Mutating a nanobody against a cupin domain-containing protein

The target, a cupin domain-containing protein from the Terrabacteria group (possibly one domain of it): MRGGAHGLRADLLRHRNPAETTRRRARSQFPSRKDGDCVQPSARSRQGADQILIPRIDTRLIKIGTAIESPQTGERLIFLSTADSSNGQLFQAELIVKPGPYVVRSHIHPSQEERFVVLEGVYGYQIGNRTGVAQPGEALVCPVGVSHSQWNGGQGILRILYEHRPALTSAEIFFETQFGLSRDGKLSRTGDIKLLQGAVLLQEVGDFIRPSSPPIYVQNALFPMLAAIGRMRGYRARYRKYAIRPA

The starting binder, a 124-residue nanobody: QVQLVESGGGMVQPGGSLRLSCAASGFPFSLFPMAWVRRAPGKGPEWVSTIIGPEANTYYADSVKGRFTISRDNAKNTLYLQMNSLKPEDTALYYCARVGGSGFDLGGGGYDYWGQGTQVTVSS

The two are predicted to dock like this:
Amino acid sequence: MRGGAHGLRADLLRHRNPAETTRRRARSQFPSRKDGDCVQPSARSRQGADQILIPRIDTRLIKIGTAIESPQTGERLIFLSTADSSNGQLFQAELIVKPGPYVVRSHIHPSQEERFVVLEGVYGYQIGNRTGVAQPGEALVCPVGVSHSQWNGGQGILRILYEHRPALTSAEIFFETQFGLSRDGKLSRTGDIKLLQGAVLLQEVGDFIRPSSPPIYVQNALFPMLAAIGRMRGYRARYRKYAIRPA
Amino acid sequence: QVQLVESGGGMVQPGGSLRLSCAASGFPFSLFPMAWVRRAPGKGPEWVSTIIGPEANTYYADSVKGRFTISRDNAKNTLYLQMNSLKPEDTALYYCARVGGSGFDLGGGGYDYWGQGTQVTVSS
Repeated sequence: MRGGAHGLRADLLRHRNPAETTRRRARSQFPSRKDGDCVQPSARSRQGADQILIPRIDTRLIKIGTAIESPQTGERLIFLSTADSSNGQLFQAELIVKPGPYVVRSHIHPSQEERFVVLEGVYGYQIGNRTGVAQPGEALVCPVGVSHSQWNGGQGILRILYEHRPALTSAEIFFETQFGLSRDGKLSRTGDIKLLQGAVLLQEVGDFIRPSSPPIYVQNALFPMLAAIGRMRGYRARYRKYAIRPA
Repeated sequence: QVQLVESGGGMVQPGGSLRLSCAASGFPFSLFPMAWVRRAPGKGPEWVSTIIGPEANTYYADSVKGRFTISRDNAKNTLYLQMNSLKPEDTALYYCARVGGSGFDLGGGGYDYWGQGTQVTVSS
């Protein structure tokens, strides 16, 4: 019966998060600083007018409808709403997961509520102390700071609507890097980000995601040191070759 | 309190068979992905097989595919690994593990609880 899933989707669109009043708003108006190309570099060879630069705009902003794939985890992510497109209010993507052994390991989102709506297949989860499965039409909420993990519990494709409130560009950077590493075969055999790579990535995206262990105060003491080592070994939080192209 | 207790290891000749068991307690066993992981002497952990519920989907490392069968009995809270056509390179300490560890490889490798392991030795 397909009729049951339609009503639940509409309910998701009506829900609002109240936490967007932080000073993060001011930072979202700040033009992002990037290595590599500055704004319109080829169009800037004119003279004095070219010297009056407007603030840089990050040309790597993701276009809605862009899809990225992660072969090592069997995942495909389709961006439906981003920090830029929603003015920081909603990150939304369709996540498609093939049957496979990959399990999203236990982690927390320290700044966001996460919401899943099952569109197709069987969704396995642990959220805090609750473990279960969800069927098409069901929705789950992981509150800010609550440890969780999830997996494809069925024999077919799992499709979920995946949301964070508020939207952070850190989430987009995380997926860009994770999925890029996957395409290069650089995740572990279990599909996890390796320790030094993870430590470097956390320095840029730790407001979006943290592993559930060790405790946060240990992570705050340990991971910056590991990141320093990782950077010396050539690991980066972002790689130019993985940049998600505008559609 | 999560507990995983492996049993069924032993010494066998090449070509032989063993069945490993893992008694699980302290969590809703049928709902969790479970795995077998092995550690050969002087090597790090190697993933062997995973079973994901509730539809009991099974997955295997290439090195054991066709020879090993993972299964679970949810009524008995027990995970199994049937190992056939055993080879000397299968010699290892075999662990029952619950999938769900840290998202980074912090020495847990994606598993949050482990049993004590059961030794399998394949030698002529």

In the starting model, the binder's CDR1 and CDR2 loops meet a patch around target Pro101, Thr131, Trp151 and Gln155. CDR3 runs past target Arg105 and Ser106 to a hydrophobic patch that includes target Ile193, Leu195 and Leu202. Numbering is sequential along each chain, not by an antibody scheme.

All structures and binding effects here are computed; none is measured. Each step mutates the parent, the best design so far.

1. Binder Pro33 in CDR1 rests against target Val103 and Trp151. What does Pro33Asn do?

Prediction: Predicted affinity decreases, and the variant cannot be placed reliably. A rigid, nonpolar ring probably suits these hydrophobic neighbours better than a polar amide. Proline stays.

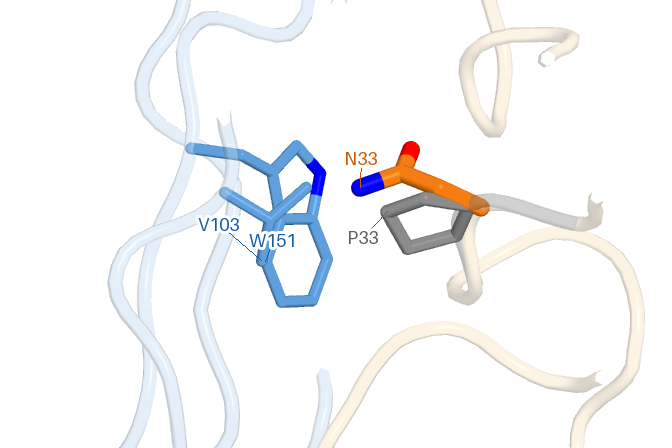
Pro33Asn laid onto the parent's pose, with the old side chain gray, the new one orange, and target Val103 and Trp151 blue. These views use one predicted model apiece and draw its polar contacts as dashes; some don't hold up in repeat predictions, and the text doesn't count them.

2. Binder Gly103 in CDR3 shares a backbone hydrogen bond with target Ser106. How does Gly103Asp fare?

Prediction: The predicted effect is negative, with no dependable pose. This close backbone approach may leave little room for a charged side chain. The parent stands.

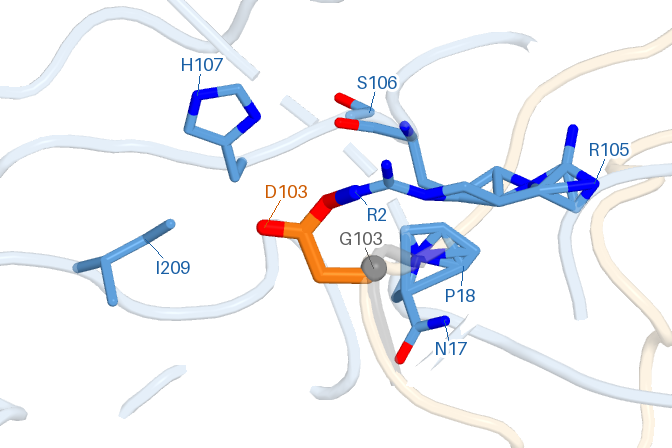
Gly103Asp near target Arg105, Ser106 and His107.

3. Binder Ser102 in CDR3 only grazes target Arg105, Ser106, Pro211 and Ser213. What follows from Ser102Glu?

Prediction: Predicted binding is reduced, and the docking is uncertain. Glutamate may be too long here, despite the positive charge of target Arg105 nearby. Serine stays.

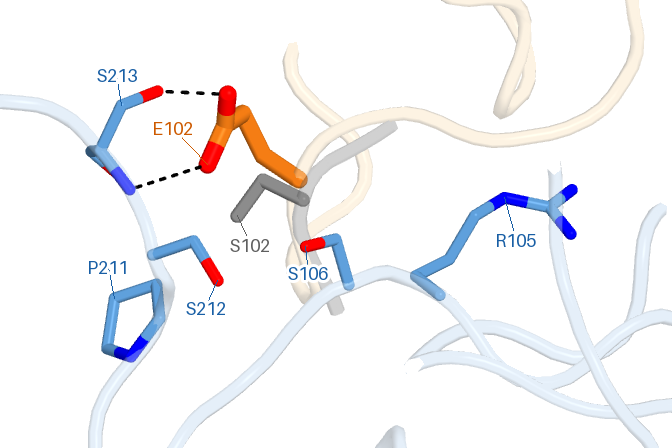
Ser102Glu near target Arg105, Ser106 and Ser213.

4. Binder Glu55 in CDR2 lies against target Gly154 and Gln155, hydrogen bonding with the latter. What does Glu55Gly do?

Prediction: It is predicted to diminish binding and is dropped. No trustworthy pose emerges, but removing the polar side chain may cost contact and loosen the loop.

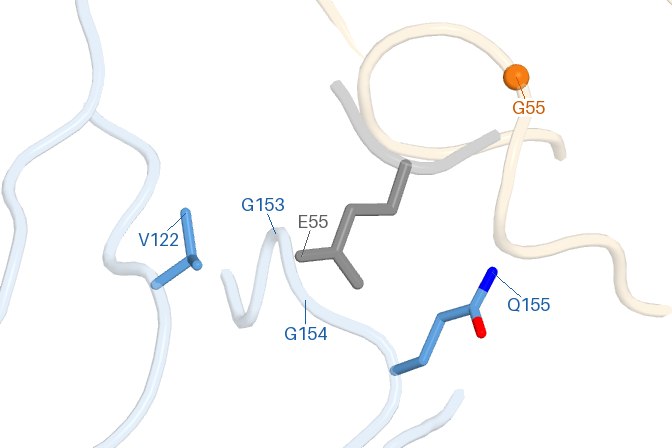
Glu55Gly laid onto the parent's pose, beside target Gly154 and Gln155.

5. Binder Gly101 in CDR3 bonds backbone to backbone with target Ser106. What happens with Gly101Arg?

Prediction: Predicted affinity decreases, and the binder's placement is unclear. Arginine could crowd the backbone pairing or be repelled by target Arg105. Glycine remains.

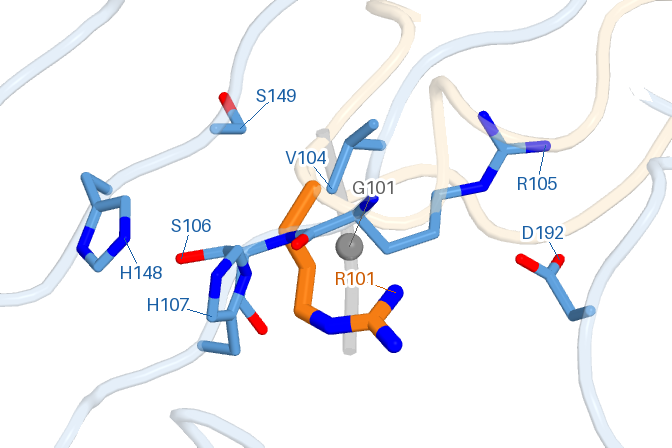
Gly101Arg laid onto the parent's pose, near target Arg105, Ser106 and Asp192.

6. Binder Val99 in CDR3 leans on target Val103. What is the effect of Val99Arg?

Prediction: Predicted binding is improved, and this variant becomes the parent. Arginine still meets target Val103, hydrogen bonds to the backbones of target Val103 and Thr190, and forms a salt bridge with target Asp192. Binder Ser102 and Gly103 also gain hydrogen bonds. Together these likely outweigh the like charge of nearby target Arg105.

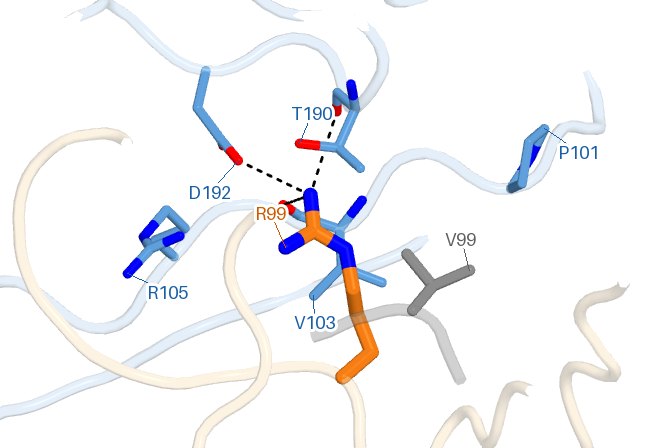
Val99Arg among target Val103, Arg105, Thr190 and Asp192.

7. Binder Ser102 now nestles against target Ser212 and Ser213, hydrogen bonding to both and, through its backbone, to target Arg105. How does Ser102Phe fare?

Prediction: The predicted effect is negative, leaving no reliable pose. An aromatic ring is probably too bulky for this niche. The parent is retained.

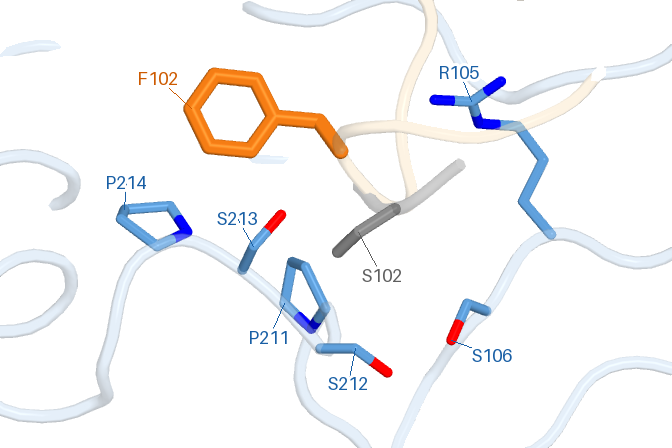
Ser102Phe beside target Arg105, Ser212 and Ser213.

8. Binder Glu55 still contacts target Gly154 and Gln155. What does Glu55Leu do?

Prediction: Predicted binding is reduced, so glutamate stays. The model is too uncertain to show contacts, but a purely hydrophobic side chain may be a poor match for this polar target loop.

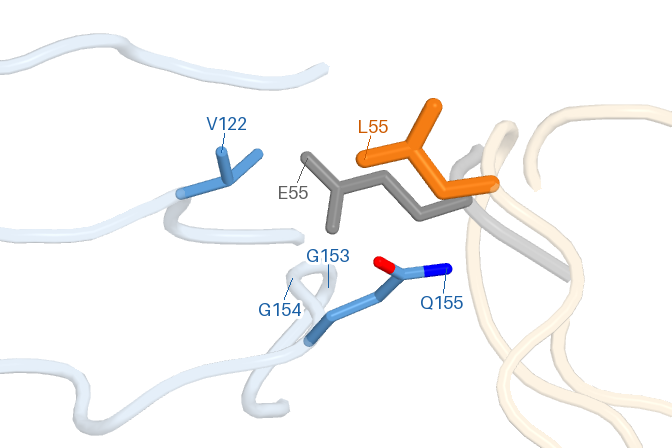
Glu55Leu near target Gly153, Gly154 and Gln155.

9. Binder Gly109 in CDR3 makes only glancing contact with target Arg105 and Thr190. What comes of Gly109Tyr?

Prediction: Predicted binding is essentially unchanged, and the parent stands. Tyrosine merely brushes the same residues, so its ring apparently finds little to hold. Binder Pro54 loses contact with target Val122.

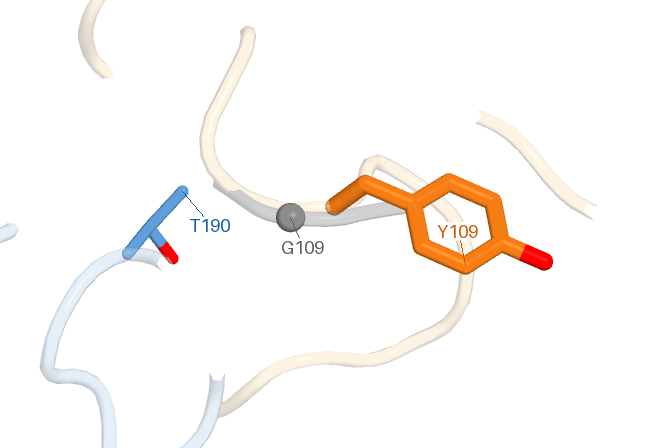
Gly109Tyr near target Thr190.

10. Binder Ser102 hydrogen bonds with target Arg105, Ser212 and Ser213. What happens with Ser102Thr?

Prediction: Predicted affinity stays about level, and serine is kept. Threonine preserves the backbone bond to target Arg105 and packing against target Ser213, but loses the other hydrogen bonds. A small, uncharged side chain may matter more than those particular bonds.

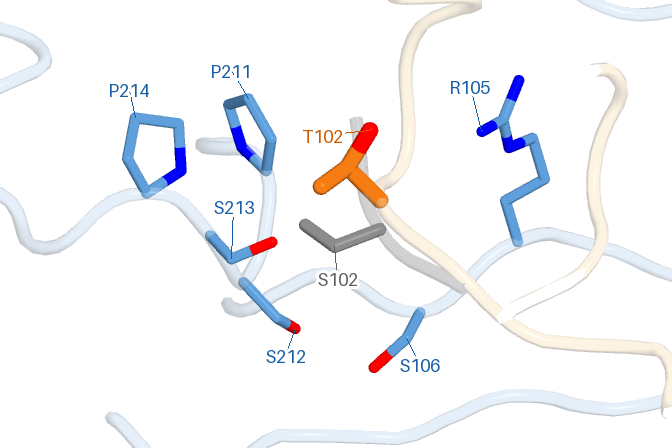
Ser102Thr beside target Arg105, Ser212 and Ser213.

11. Binder Glu55 touches target Gly154 and bonds with target Gln155. How does Glu55His fare?

Prediction: The predicted effect is roughly neutral, and the parent remains. The pose shifts, histidine scarcely reaches target Gln155, and binder Pro54 leaves target Val122 and Val133. Given the glycine and leucine results, polarity here may count for more than specific contacts.

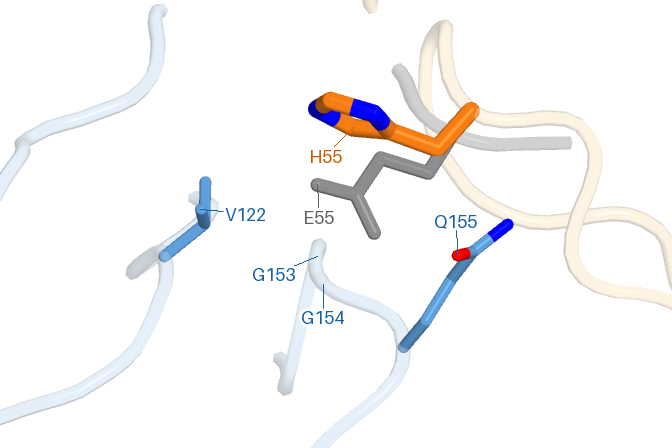
Glu55His near target Val122, Gly154 and Gln155.

12. Binder Gly108 in CDR3 has no consistent contact with the target. What does Gly108Asp do?

Prediction: It is predicted to boost binding and is carried forward. Aspartate forms a salt bridge with target Arg105, while new hydrogen bonds link binder Ser102 to target Ser106 and binder Asp105 to target Ser188. Pairing the charges plausibly steadies the loop.

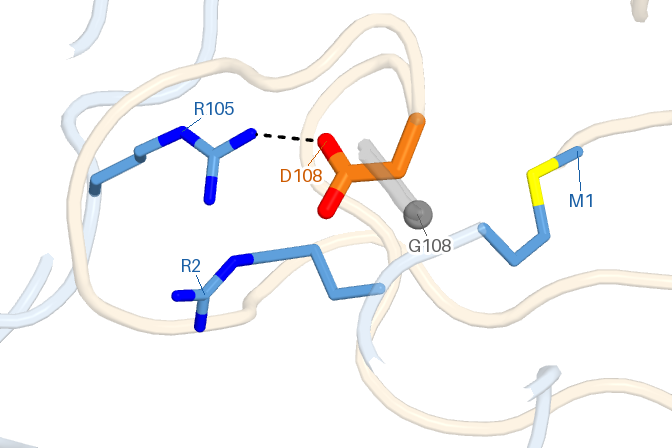
Gly108Asp with target Met1, Arg2 and Arg105.

13. In this parent, binder Ile52 in CDR2 sits against target Pro101. What follows from Ile52Met?

Prediction: Predicted affinity increases, giving a new parent. Methionine reaches both target Pro101 and Trp151, perhaps because its flexible, unbranched chain fits better against the rings. As the pose shifts, binder Pro54 gains contact with target Gly154 and Gln155, binder Trp47 leaves target Pro101, and binder Asn57 loses hydrogen bonds to target Gly153 and Gln155.

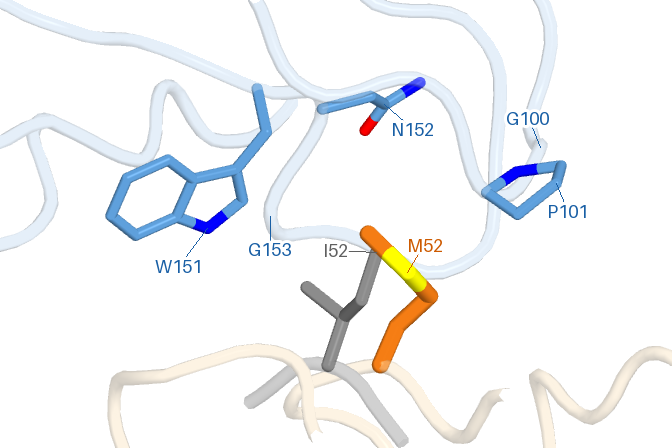
Ile52Met beside target Pro101 and Trp151.

14. Binder Asn57 in CDR2 bonds to the backbone of target Gly154 and touches target Gln155. What is the effect of Asn57Arg?

Prediction: The predicted effect is positive, and the mutation joins the parent. Arginine lies against target Pro99 and Gln155 and hydrogen bonds to the backbones of target Gly100, Asn152 and Gly154. Its length and multiple donors probably let it bridge these carbonyls. The pose adjusts, adding CDR1 contacts with target Thr131, Gly132 and Trp151, while binder Pro54 gives up its newly gained ones.

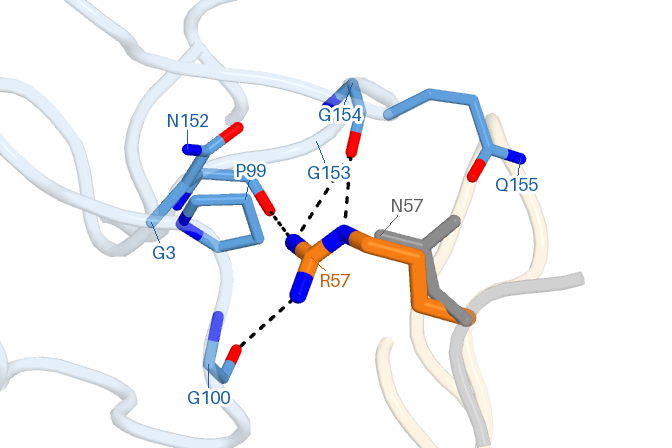
Asn57Arg among target Pro99, Gly100, Asn152, Gly154 and Gln155.

15. The backbone of binder Gly53 in CDR2 hydrogen bonds to target Trp151. What happens with Gly53Leu?

Prediction: Predicted affinity decreases sharply, so glycine stays. In a shifted pose, leucine only skims target Trp151, Gly153 and Gly154. The backbone bond is gone, and binder Leu31 and Phe32 also lose their hold on target Trp151. Although CDR2 gains contacts elsewhere, the added bulk seems to pry the binder off this tryptophan.

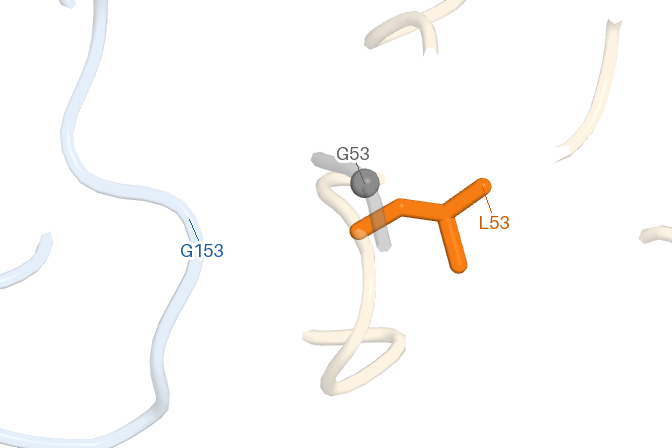
Gly53Leu near target Gly153.

16. Binder Ser102 now hydrogen bonds with target Arg105, Ser106, Ser212 and Ser213. How does Ser102Phe fare in this parent?

Prediction: Predicted binding is again reduced, and serine remains. The pose moves, and phenylalanine rests on target Ser213, keeping only the backbone bond to target Arg105. Since threonine sheds hydrogen bonds without a clear penalty, bulk is the likelier cause.

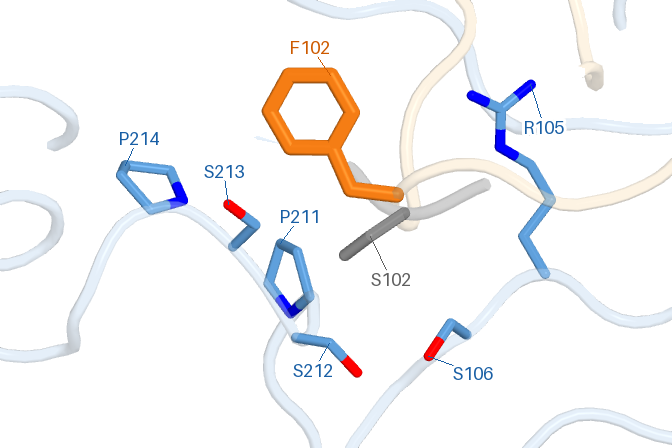
Ser102Phe among target Arg105, Ser106, Ser212 and Ser213.

17. Binder Gly109 still only brushes target Arg105 and Thr190. What does Gly109Trp do?

Prediction: Predicted binding is about the same, and the mutation is not kept. Tryptophan settles against target Arg189 in a shifted pose. As with tyrosine, a ring at this seemingly peripheral position appears to add little.

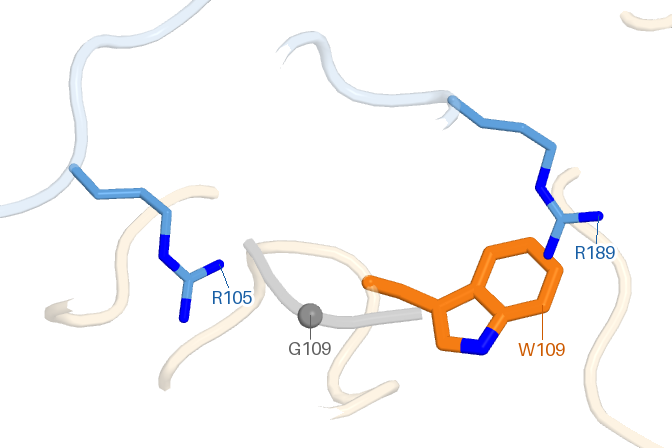
Gly109Trp near target Arg105 and Arg189.

The best design overall is Ile52Met/Asn57Arg/Val99Arg/Gly108Asp. Its predicted binding is greatly improved over the start, and its interface is modelled with confidence.

Final sequence: QVQLVESGGGMVQPGGSLRLSCAASGFPFSLFPMAWVRRAPGKGPEWVSTIMGPEARTYYADSVKGRFTISRDNAKNTLYLQMNSLKPEDTALYYCARRGGSGFDLGDGGYDYWGQGTQVTVSS

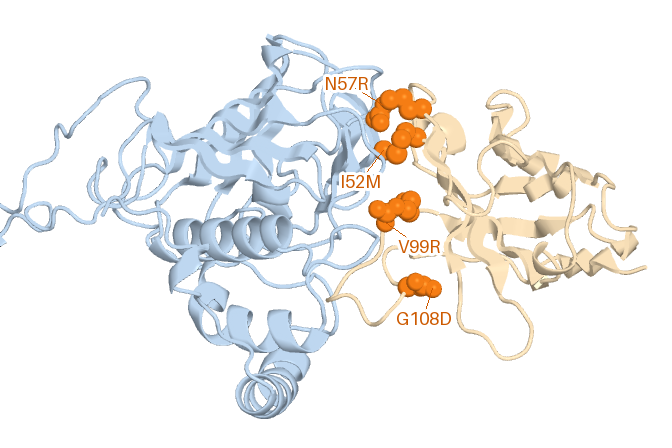
The whole final complex, with the target pale blue, the binder pale orange and the side chains that differ from the start as orange spheres.

What does this target want from a binder? Around target Trp151, the predictions favor close nonpolar packing from binder Phe32, Pro33 and Met52, with glycine at binder position 53. They also favor long hydrogen bond donors, binder Arg57 and Arg99, that reach the target's backbone, and an acidic residue at binder position 108. The salt bridges first seen for binder Arg99 and Asp108 are not evident in the final model, so charge pairing is an uncertain explanation for those gains. Binder Phe104 and Leu106 cover the hydrophobic patch around target Leu195, and binder Asp105 pairs with the backbone there, though no step tests them.

On the binder, the predictions favor keeping glycine at 101 and 103, a small hydroxyl-bearing residue at 102 and a polar one at 55. Aromatic rings at 109 bring no predicted gain. The changes they disfavor are asparagine at 33, glycine or leucine at 55, large or charged side chains from 101 to 103 and, above all, bulk at 53.